Target, an RCK N-terminal domain-containing protein from Chloroflexota: MAQISEDNANSGIQRLKRVAIIGCGSFGAQIAVELCKSGNLVIMIDRDPEAFSLLPSDLIENSRIVTSVGDGTLETSLRQAGVQDVDLLIATTKTPSINLMSAQLARHVMRIPEVVCLVNDSQLIPIYKGLGITVINPDGLLMDVIREGLA

Starting design, a 72-residue minibinder: MSEKQKAKIRKLLREAISFLENKLKALQDRLKEVLDSGSKSADSKKEISDLRTDIRVTKFVIKELKDMLAGV

Backbone model:
């Protein structure tokens, strides 16, 4: 772990990060696991403590993922989870309005430097970009890869 | 922006505003309940402080969303 961090710093490439994820559904849980494989620390936030059963127990036991039961649309819930100190917040619940509210709170109230929102309906992308929120549209990314392969 | 796209954006904003207005009501009701209990415990004092913060921030976010909705 420390050698990976030193190599990244020396090359000027990706530094390891502290990341908050709002929503521990299947997608959020997969993101958390992949971030941990890259050496990042994850705070996972969900209103339902049963949602954390999707996370590998060893990552919780070793504090690679810190779970927090809370409402991602409330600043005090995010602050209690330690979100004020993260480099990146990812809003990935199944409810677009909750993702918008959490991302706006994180970006504009808590001033988190990078906020990412998963947006399935590409027609909604402009509102998030207008707020300075980075959008990931999974279906659009898949189609971009397919189109590049056909080009 | 097409009218169809604007309609989708307005729908999202109205849903977010409605959610936050319901949350604001619940926060205000809880604050009244804790204040009416008369409790002076450290737990009650922290809850009151948190509720006041969340009420203020929720009002701010609602206003921003309404301003965005008016501009769509």
């Amino acid at each position: 772990m420390a050698q990976i961090s030193e190599d990244n710093a020396n090359s000027g490439i990706q530094r390891l990060k502290r990341v908050a994820i709002i929503g521990c559904g299947s997608f959020g849980a997969q993101i958390a696991v992949e971030l941990c494989k890259s050496g990042n620390l994850v705070i996972m936030i969900d209103r339902d403590p049963e949602a954390f059963s999707l996370l590998p127990s060893d990552l919780i036991e070793n504090s690679r993922i810190v779970t927090s039961v809370g409402d991602g649309t409330l600043e005090t819930s995010l602050r209690q989870a330690g979100v004020q100190d993260v480099d990146l917040l990812i809003a990935t619940t199944k409810t677009p309005s909750i993702n918008l509210m959490s991302a706006q709170l994180a970006r504009h109230v808590m001033r988190i430097p990078e906020v990412v929102c998963l947006v399935n309906d590409s027609q909604l992308i402009p509102i998030y970009k207008g707020l300075g929120i980075t959008v990931i549209n999974p279906d659009g990314l898949l189609m971009d890869v397919i189109r590049e392969g056909l080009a | 922006m097409s009218e169809k796209q604007k309609a989708k954006i307005r729908k999202l904003l109205r849903e977010a505003i409605s959610f936050l207005e319901n949350k604001l009501k619940a926060l205000q009701d809880r604050l009244k309940e804790v204040l009416d209990s008369g409790s002076k415990s450290a737990d009650s004092k922290k809850e009151i402080s948190d509720l006041r913060t969340d009420i203020r921030v929720t009002k701010f976010v609602i206003k921003e969303l309404k301003d965005m909705l008016a501009g769509v």

The site on the target is mostly helical. It includes a largely polar stretch from Asp71 to Thr76, a helix running through Pro96, Met101, Gln104 and Val109, and a patch from Asp121 to Leu131. The binder meets it with two helices. In the starting design, the first reaches from target Gln123 across Met101 to Asp71, and the second runs back from Thr76 past Gln104 to Leu131. All structures and outcomes described here come from prediction, and none has been measured.

The first design combines I9V and L12A, and it ranks about level with the start, which remains the incumbent, or best design so far. Both changes are in the binder's first helix. Val9 touches target Ile127 as Ile9 does. Leu12 lies against target Pro96, Ser97, Leu100, Leu124 and Tyr128, whereas Ala12 keeps only Leu124, so the leucine may matter less than its broad contact suggests.

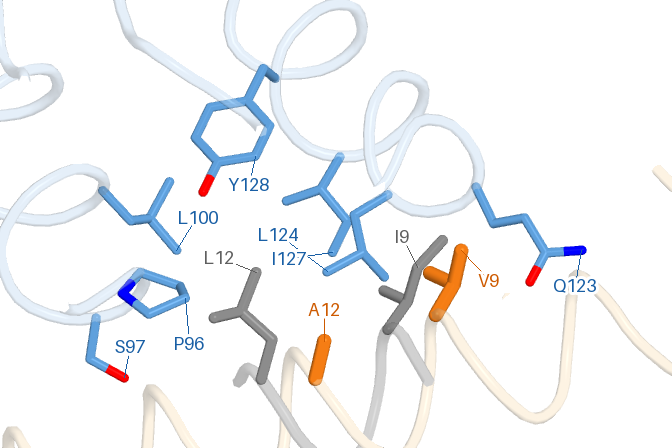
L12A and I9V, with old side chains in gray, new ones in orange, and target residues including Pro96, Leu124 and Ile127 in blue. Here and below, any dashes link polar atoms that lie close in one sampled model; the discussion ignores those that don't recur across predictions.

L20R ranks far lower than the incumbent. Leu20, in the binder's first helix, rests on target Met101, and with arginine there the binder cannot be placed with confidence. A long, charged side chain is probably hard to accommodate against the nonpolar methionine.

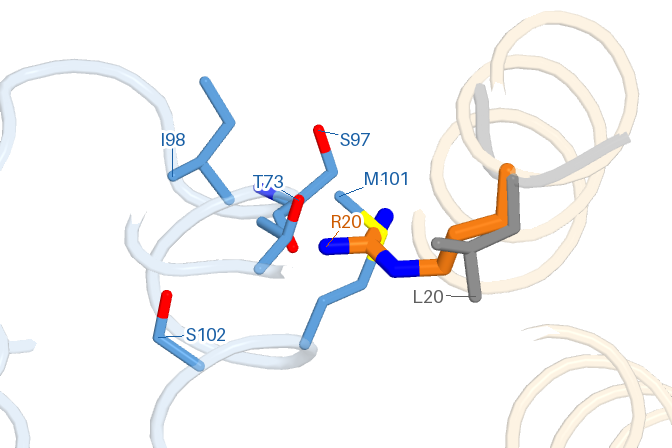
L20R laid onto the earlier design's pose, near target Thr73, Ile98 and Met101.

With E15L, also in the first helix, the design ranks far lower. Binder Glu15 only grazes target Ser97, and Leu15 finds no consistent partner on the target. The contacts do not explain so large a drop.

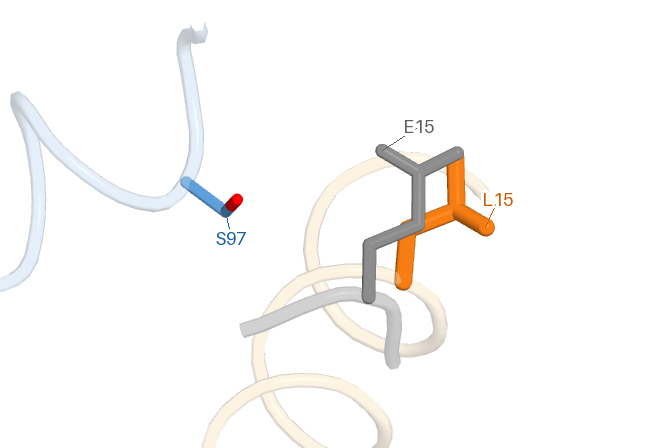
E15L beside target Ser97.

On its own, I9V ranks lower. Binder Val9 still meets target Ile127, perhaps less snugly for being a carbon smaller, and binder Phe19 loses target Thr73. Since the same change costs nothing overall when paired with L12A, the alanine may compensate for it.

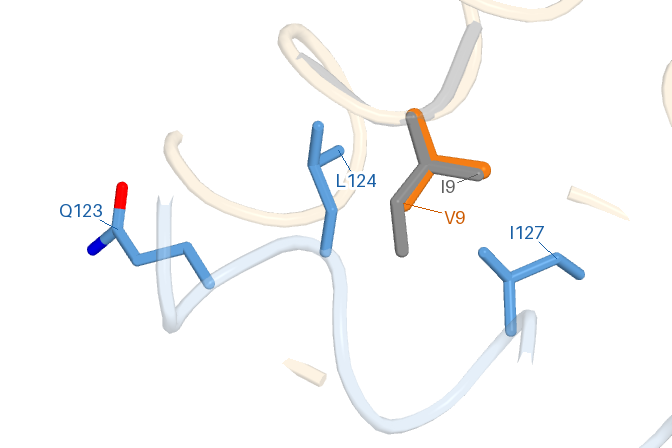
I9V with target Gln123, Leu124 and Ile127.

Making D50G and D54S together in the second helix gives a design that ranks far lower. In the incumbent, binder Asp50 touches target Thr76. Binder Asp54 sits against target Leu74 and Thr76, and hydrogen bonds to the backbone of Glu75 and Thr76 as well as to the Thr76 side chain. The variant has no reliable placement, and this pair alone cannot show which change is responsible.

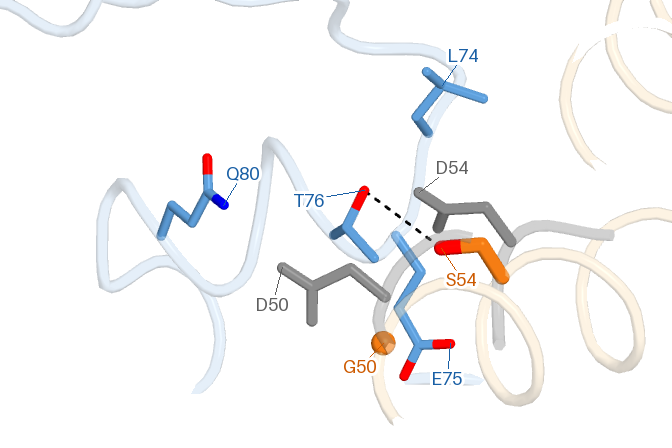
D54S and D50G with target Leu74, Glu75, Thr76 and Gln80.

D54S by itself also ranks far lower. The binder's position is again uncertain, so replacing Asp54 is enough to do the damage even with Asp50 present. A carboxylate can accept several hydrogen bonds at once, and the shorter, neutral serine probably cannot reproduce that arrangement.

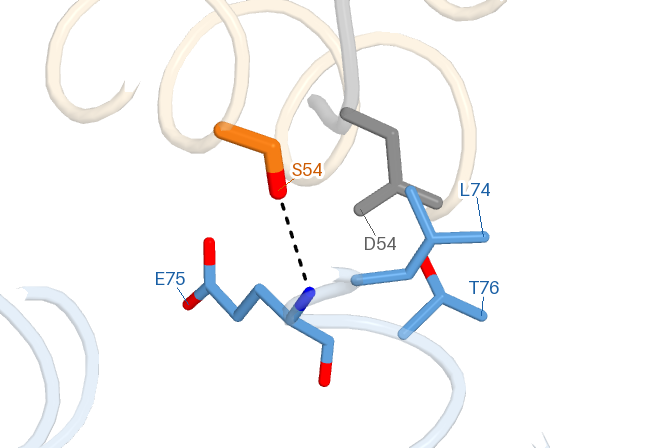
D54S facing target Leu74, Glu75 and Thr76.

The design carrying D50H and E64Y, both in the second helix, ranks far lower. Binder His50 keeps the contact with target Thr76 and adds a hydrogen bond to Gln80. Binder Tyr64 trades the glutamate's hydrogen bond to target Gln104 for packing against Gln104 and Leu131. That lost bond could be the cost, but the effects of the two changes cannot be separated.

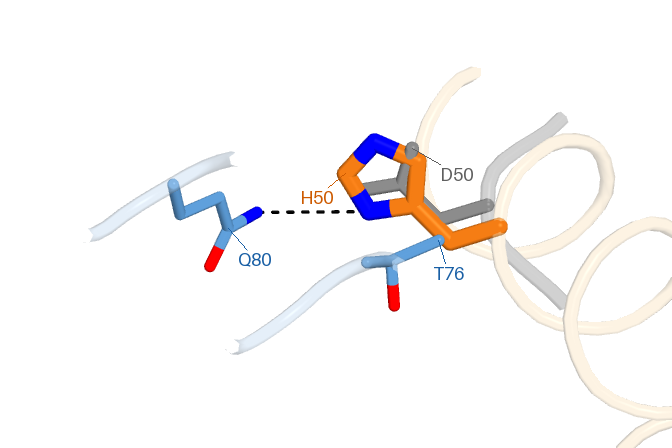
D50H with target Thr76 and Gln80.

L20F ranks far lower than the incumbent. Binder Phe20 keeps the leucine's contact with target Met101 and also reaches Thr73. Along the same helix, however, Ala16 loses target Met101, and Leu12 loses target Leu100 and Tyr128. The ring may be too bulky for the helix to settle as before, which suggests that being hydrophobic is not enough here.

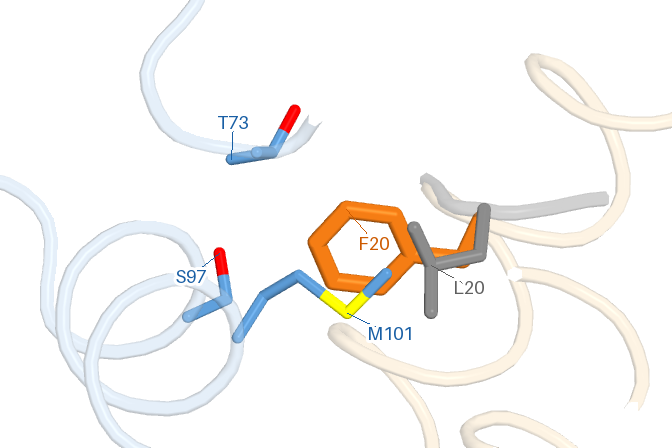
L20F among target Thr73, Ser97 and Met101.

Pairing D50S with D54N ranks far lower. No dependable complex is predicted, so there are no new contacts to compare with those the two binder aspartates make around target Thr76. Asparagine has nearly the shape of aspartate but is neutral and swaps an acceptor for a donor. That may spoil the bonds to the target backbone, though D50S could contribute too.

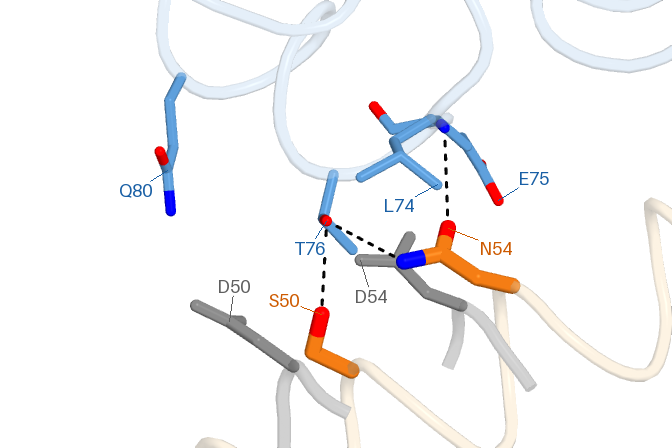
D54N and D50S near target Leu74, Glu75, Thr76 and Gln80.

L65R, late in the second helix, sends the design far lower in rank. Binder Leu65 only brushes target Leu100 and Gln104, while Arg65 lies against Leu100 and hydrogen bonds to Gln104. Meanwhile binder Leu12 loses target Pro96 and Ser97. The arginine's size or charge may cost more than its new bond returns.

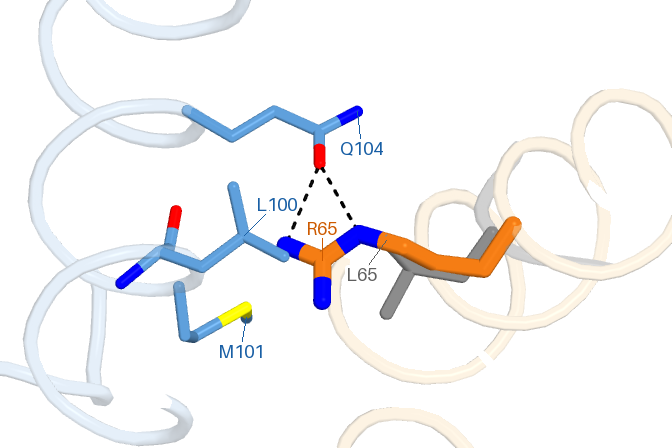
L65R with target Leu100, Met101 and Gln104.

The K23Y design ranks far lower. Lys23, in the binder's first helix, forms a salt bridge with target Asp71, hydrogen bonds to Thr73 and leans on Leu74. With tyrosine, the prediction settles on no trustworthy arrangement. The likely reason is that a rigid, neutral ring cannot stand in for a flexible, positive side chain beside the aspartate.

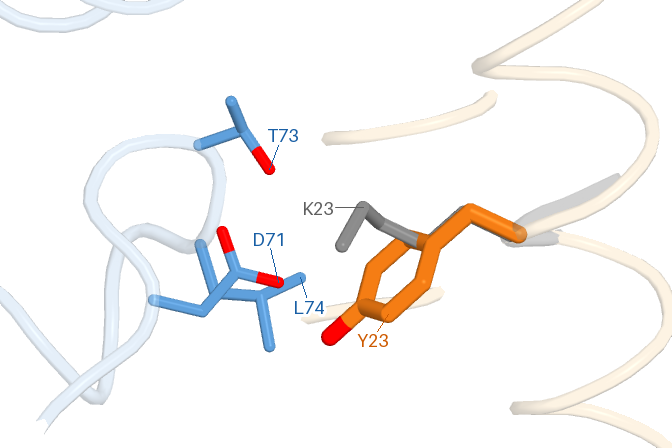
K23Y laid onto the earlier design's pose, by target Asp71, Thr73 and Leu74.

L65N ranks higher, and this design becomes the incumbent. Where the leucine makes only glancing contact, binder Asn65 hydrogen bonds to target Gln104, and nearby binder Val61 now meets target Met101 and Gln104. Arginine also bonds to Gln104, so the bond alone does not explain the gain. A compact, neutral amide plausibly supplies it without crowding the interface.

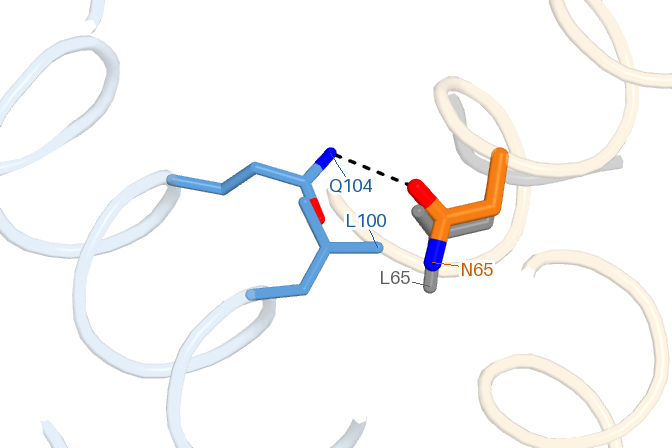
L65N beside target Leu100 and Gln104.

Added to the Asn65 incumbent, the first-helix changes K8F and F19L rank far lower. Binder Lys8 has a salt bridge to target Asp121 and a hydrogen bond to Gln123, whereas Phe8 merely rests against those residues and Leu124. Binder Leu19 touches target Met101 in place of the phenylalanine's Thr73 and Ile98. Losing the charge pair is a plausible cause, but neither change is tested alone.

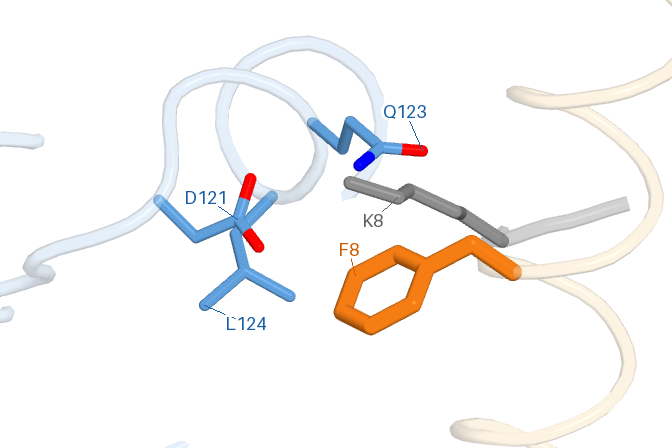
K8F with target Asp121, Gln123 and Leu124.

With D54L, the design ranks far lower than the incumbent. Leucine's side chain cannot make any of the aspartate's hydrogen bonds to target Glu75 and Thr76. As with every other replacement of binder Asp54, the complex cannot be modelled with confidence, which points to that polar network as an anchor.

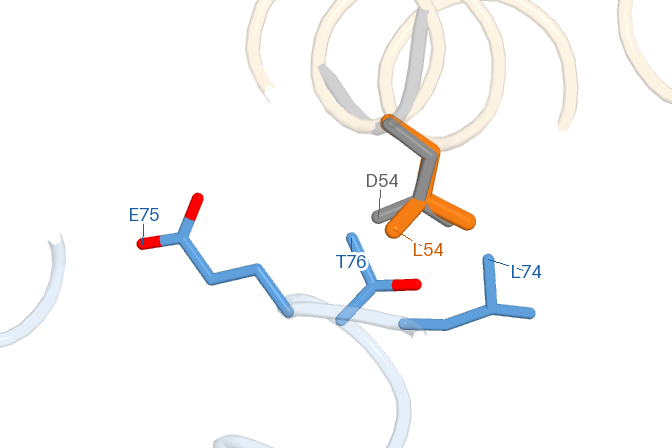
D54L laid onto the earlier design's pose, next to target Leu74, Glu75 and Thr76.

V61H, in the second helix, ranks lower. Binder His61 keeps the valine's contacts with target Met101 and Gln104 and adds Leu105. However, binder Asp54 loses its bond to the backbone of target Glu75, and binder Glu64 no longer rests on target His108. The larger side chain may nudge the helix away from those partners.

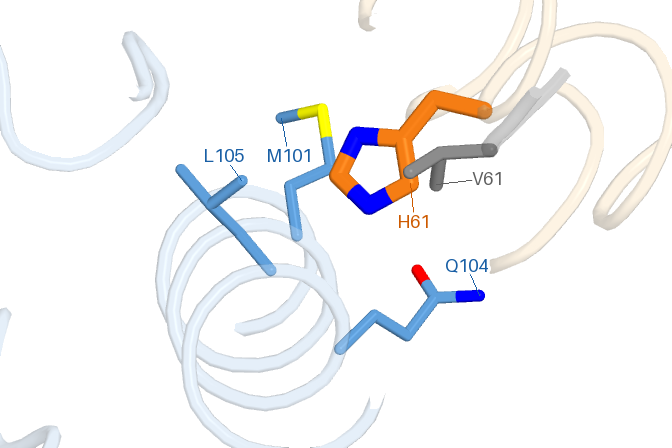
V61H against target Met101, Gln104 and Leu105.

Together, L20S and V57S rank higher, and both are carried forward with Asn65 in the new incumbent. Binder Ser20 still touches target Met101, which binder Phe19 and Lys23 now reach too. In the second helix, Ser57 keeps the valine's contacts with target Glu75 and Val109 and adds a hydrogen bond to Glu75. The gain could come from that bond, from extra room around Met101, or from both.

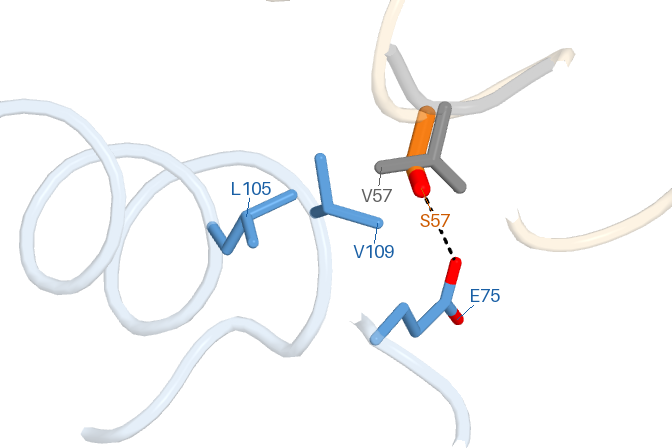
V57S with target Glu75, Leu105 and Val109.

A design with L12G and S57T ranks about the same as the incumbent, which stays in place. Binder Gly12 gives up the leucine's packing against target Pro96, Leu124 and Tyr128 and only skims Leu124 and Ile127. Binder Thr57 keeps target Val109 but loses Glu75, hydrogen bond included. Unless the changes offset each other, neither the leucine nor that bond seems essential.

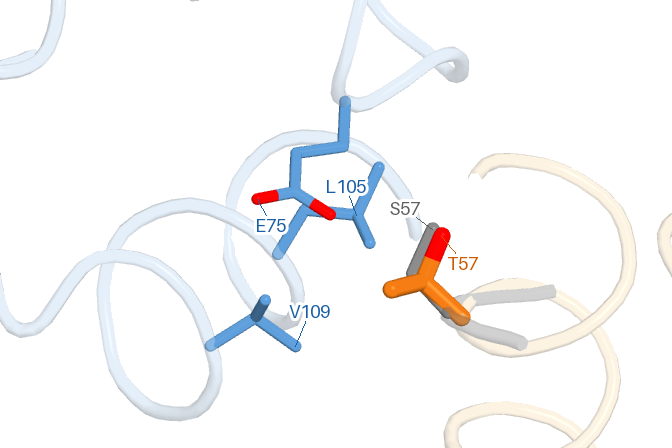
S57T near target Glu75, Leu105 and Val109.

Combining S20H with S57V ranks lower. Binder His20 touches target Thr73 as well as Met101, while neighbouring binder Phe19 loses target Thr73, Ser97 and Met101. Binder Val57 still meets target Glu75 and Val109 but cannot form the serine's hydrogen bond. Crowding at position 20 would fit the arginine and phenylalanine results, although the return to valine may share the responsibility.

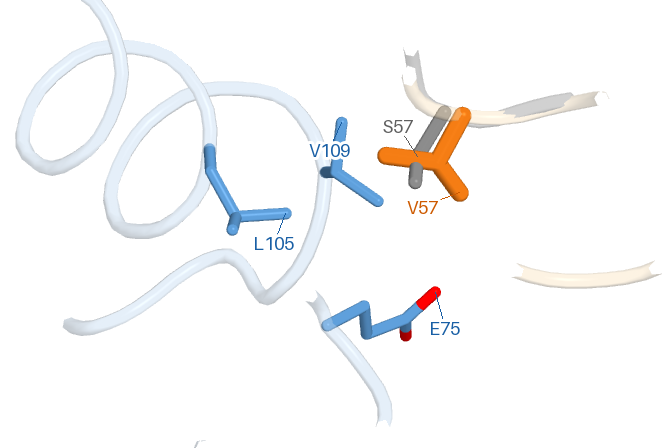
S57V alongside target Glu75, Leu105 and Val109.

The best design overall carries L20S, V57S and L65N. It ranks far higher than the start, and its interface is predicted with confidence.

Final design: MSEKQKAKIRKLLREAISFSENKLKALQDRLKEVLDSGSKSADSKKEISDLRTDIRSTKFVIKENKDMLAGV

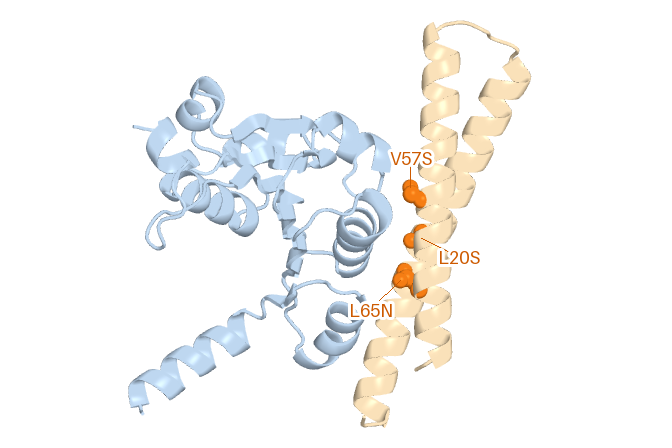
The whole final complex, with the target in pale blue, the binder in pale orange, and the side chains that differ from the start as orange spheres.

The predictions favor a binder that meets the target's stretch from Asp71 to Thr76 with specific polar partners. The clearest are an aspartate at binder position 54, bonded to the backbone of target Glu75 and Thr76, and a lysine at 23, paired with target Asp71. Binder Lys8, facing target Asp121, is worth keeping along with binder Phe19 and Glu64, though the evidence for these comes only from paired changes. Isoleucine is preferred to valine at binder position 9, while position 12 tolerates small residues in the combinations tried.

Along the target helix bearing Met101, Gln104 and Val109, the predictions favor compact side chains on the binder: asparagine at 65, valine at 61, and serines at 20 and 57, which are supported as a pair. The changes to avoid are replacing Asp54 or Lys23, placing rings at 20 or 61, placing arginine at 20 or 65, and swapping Glu15 for leucine. Several of the larger side chains add contacts and still rank lower, so fit appears to count for more at this site than reach.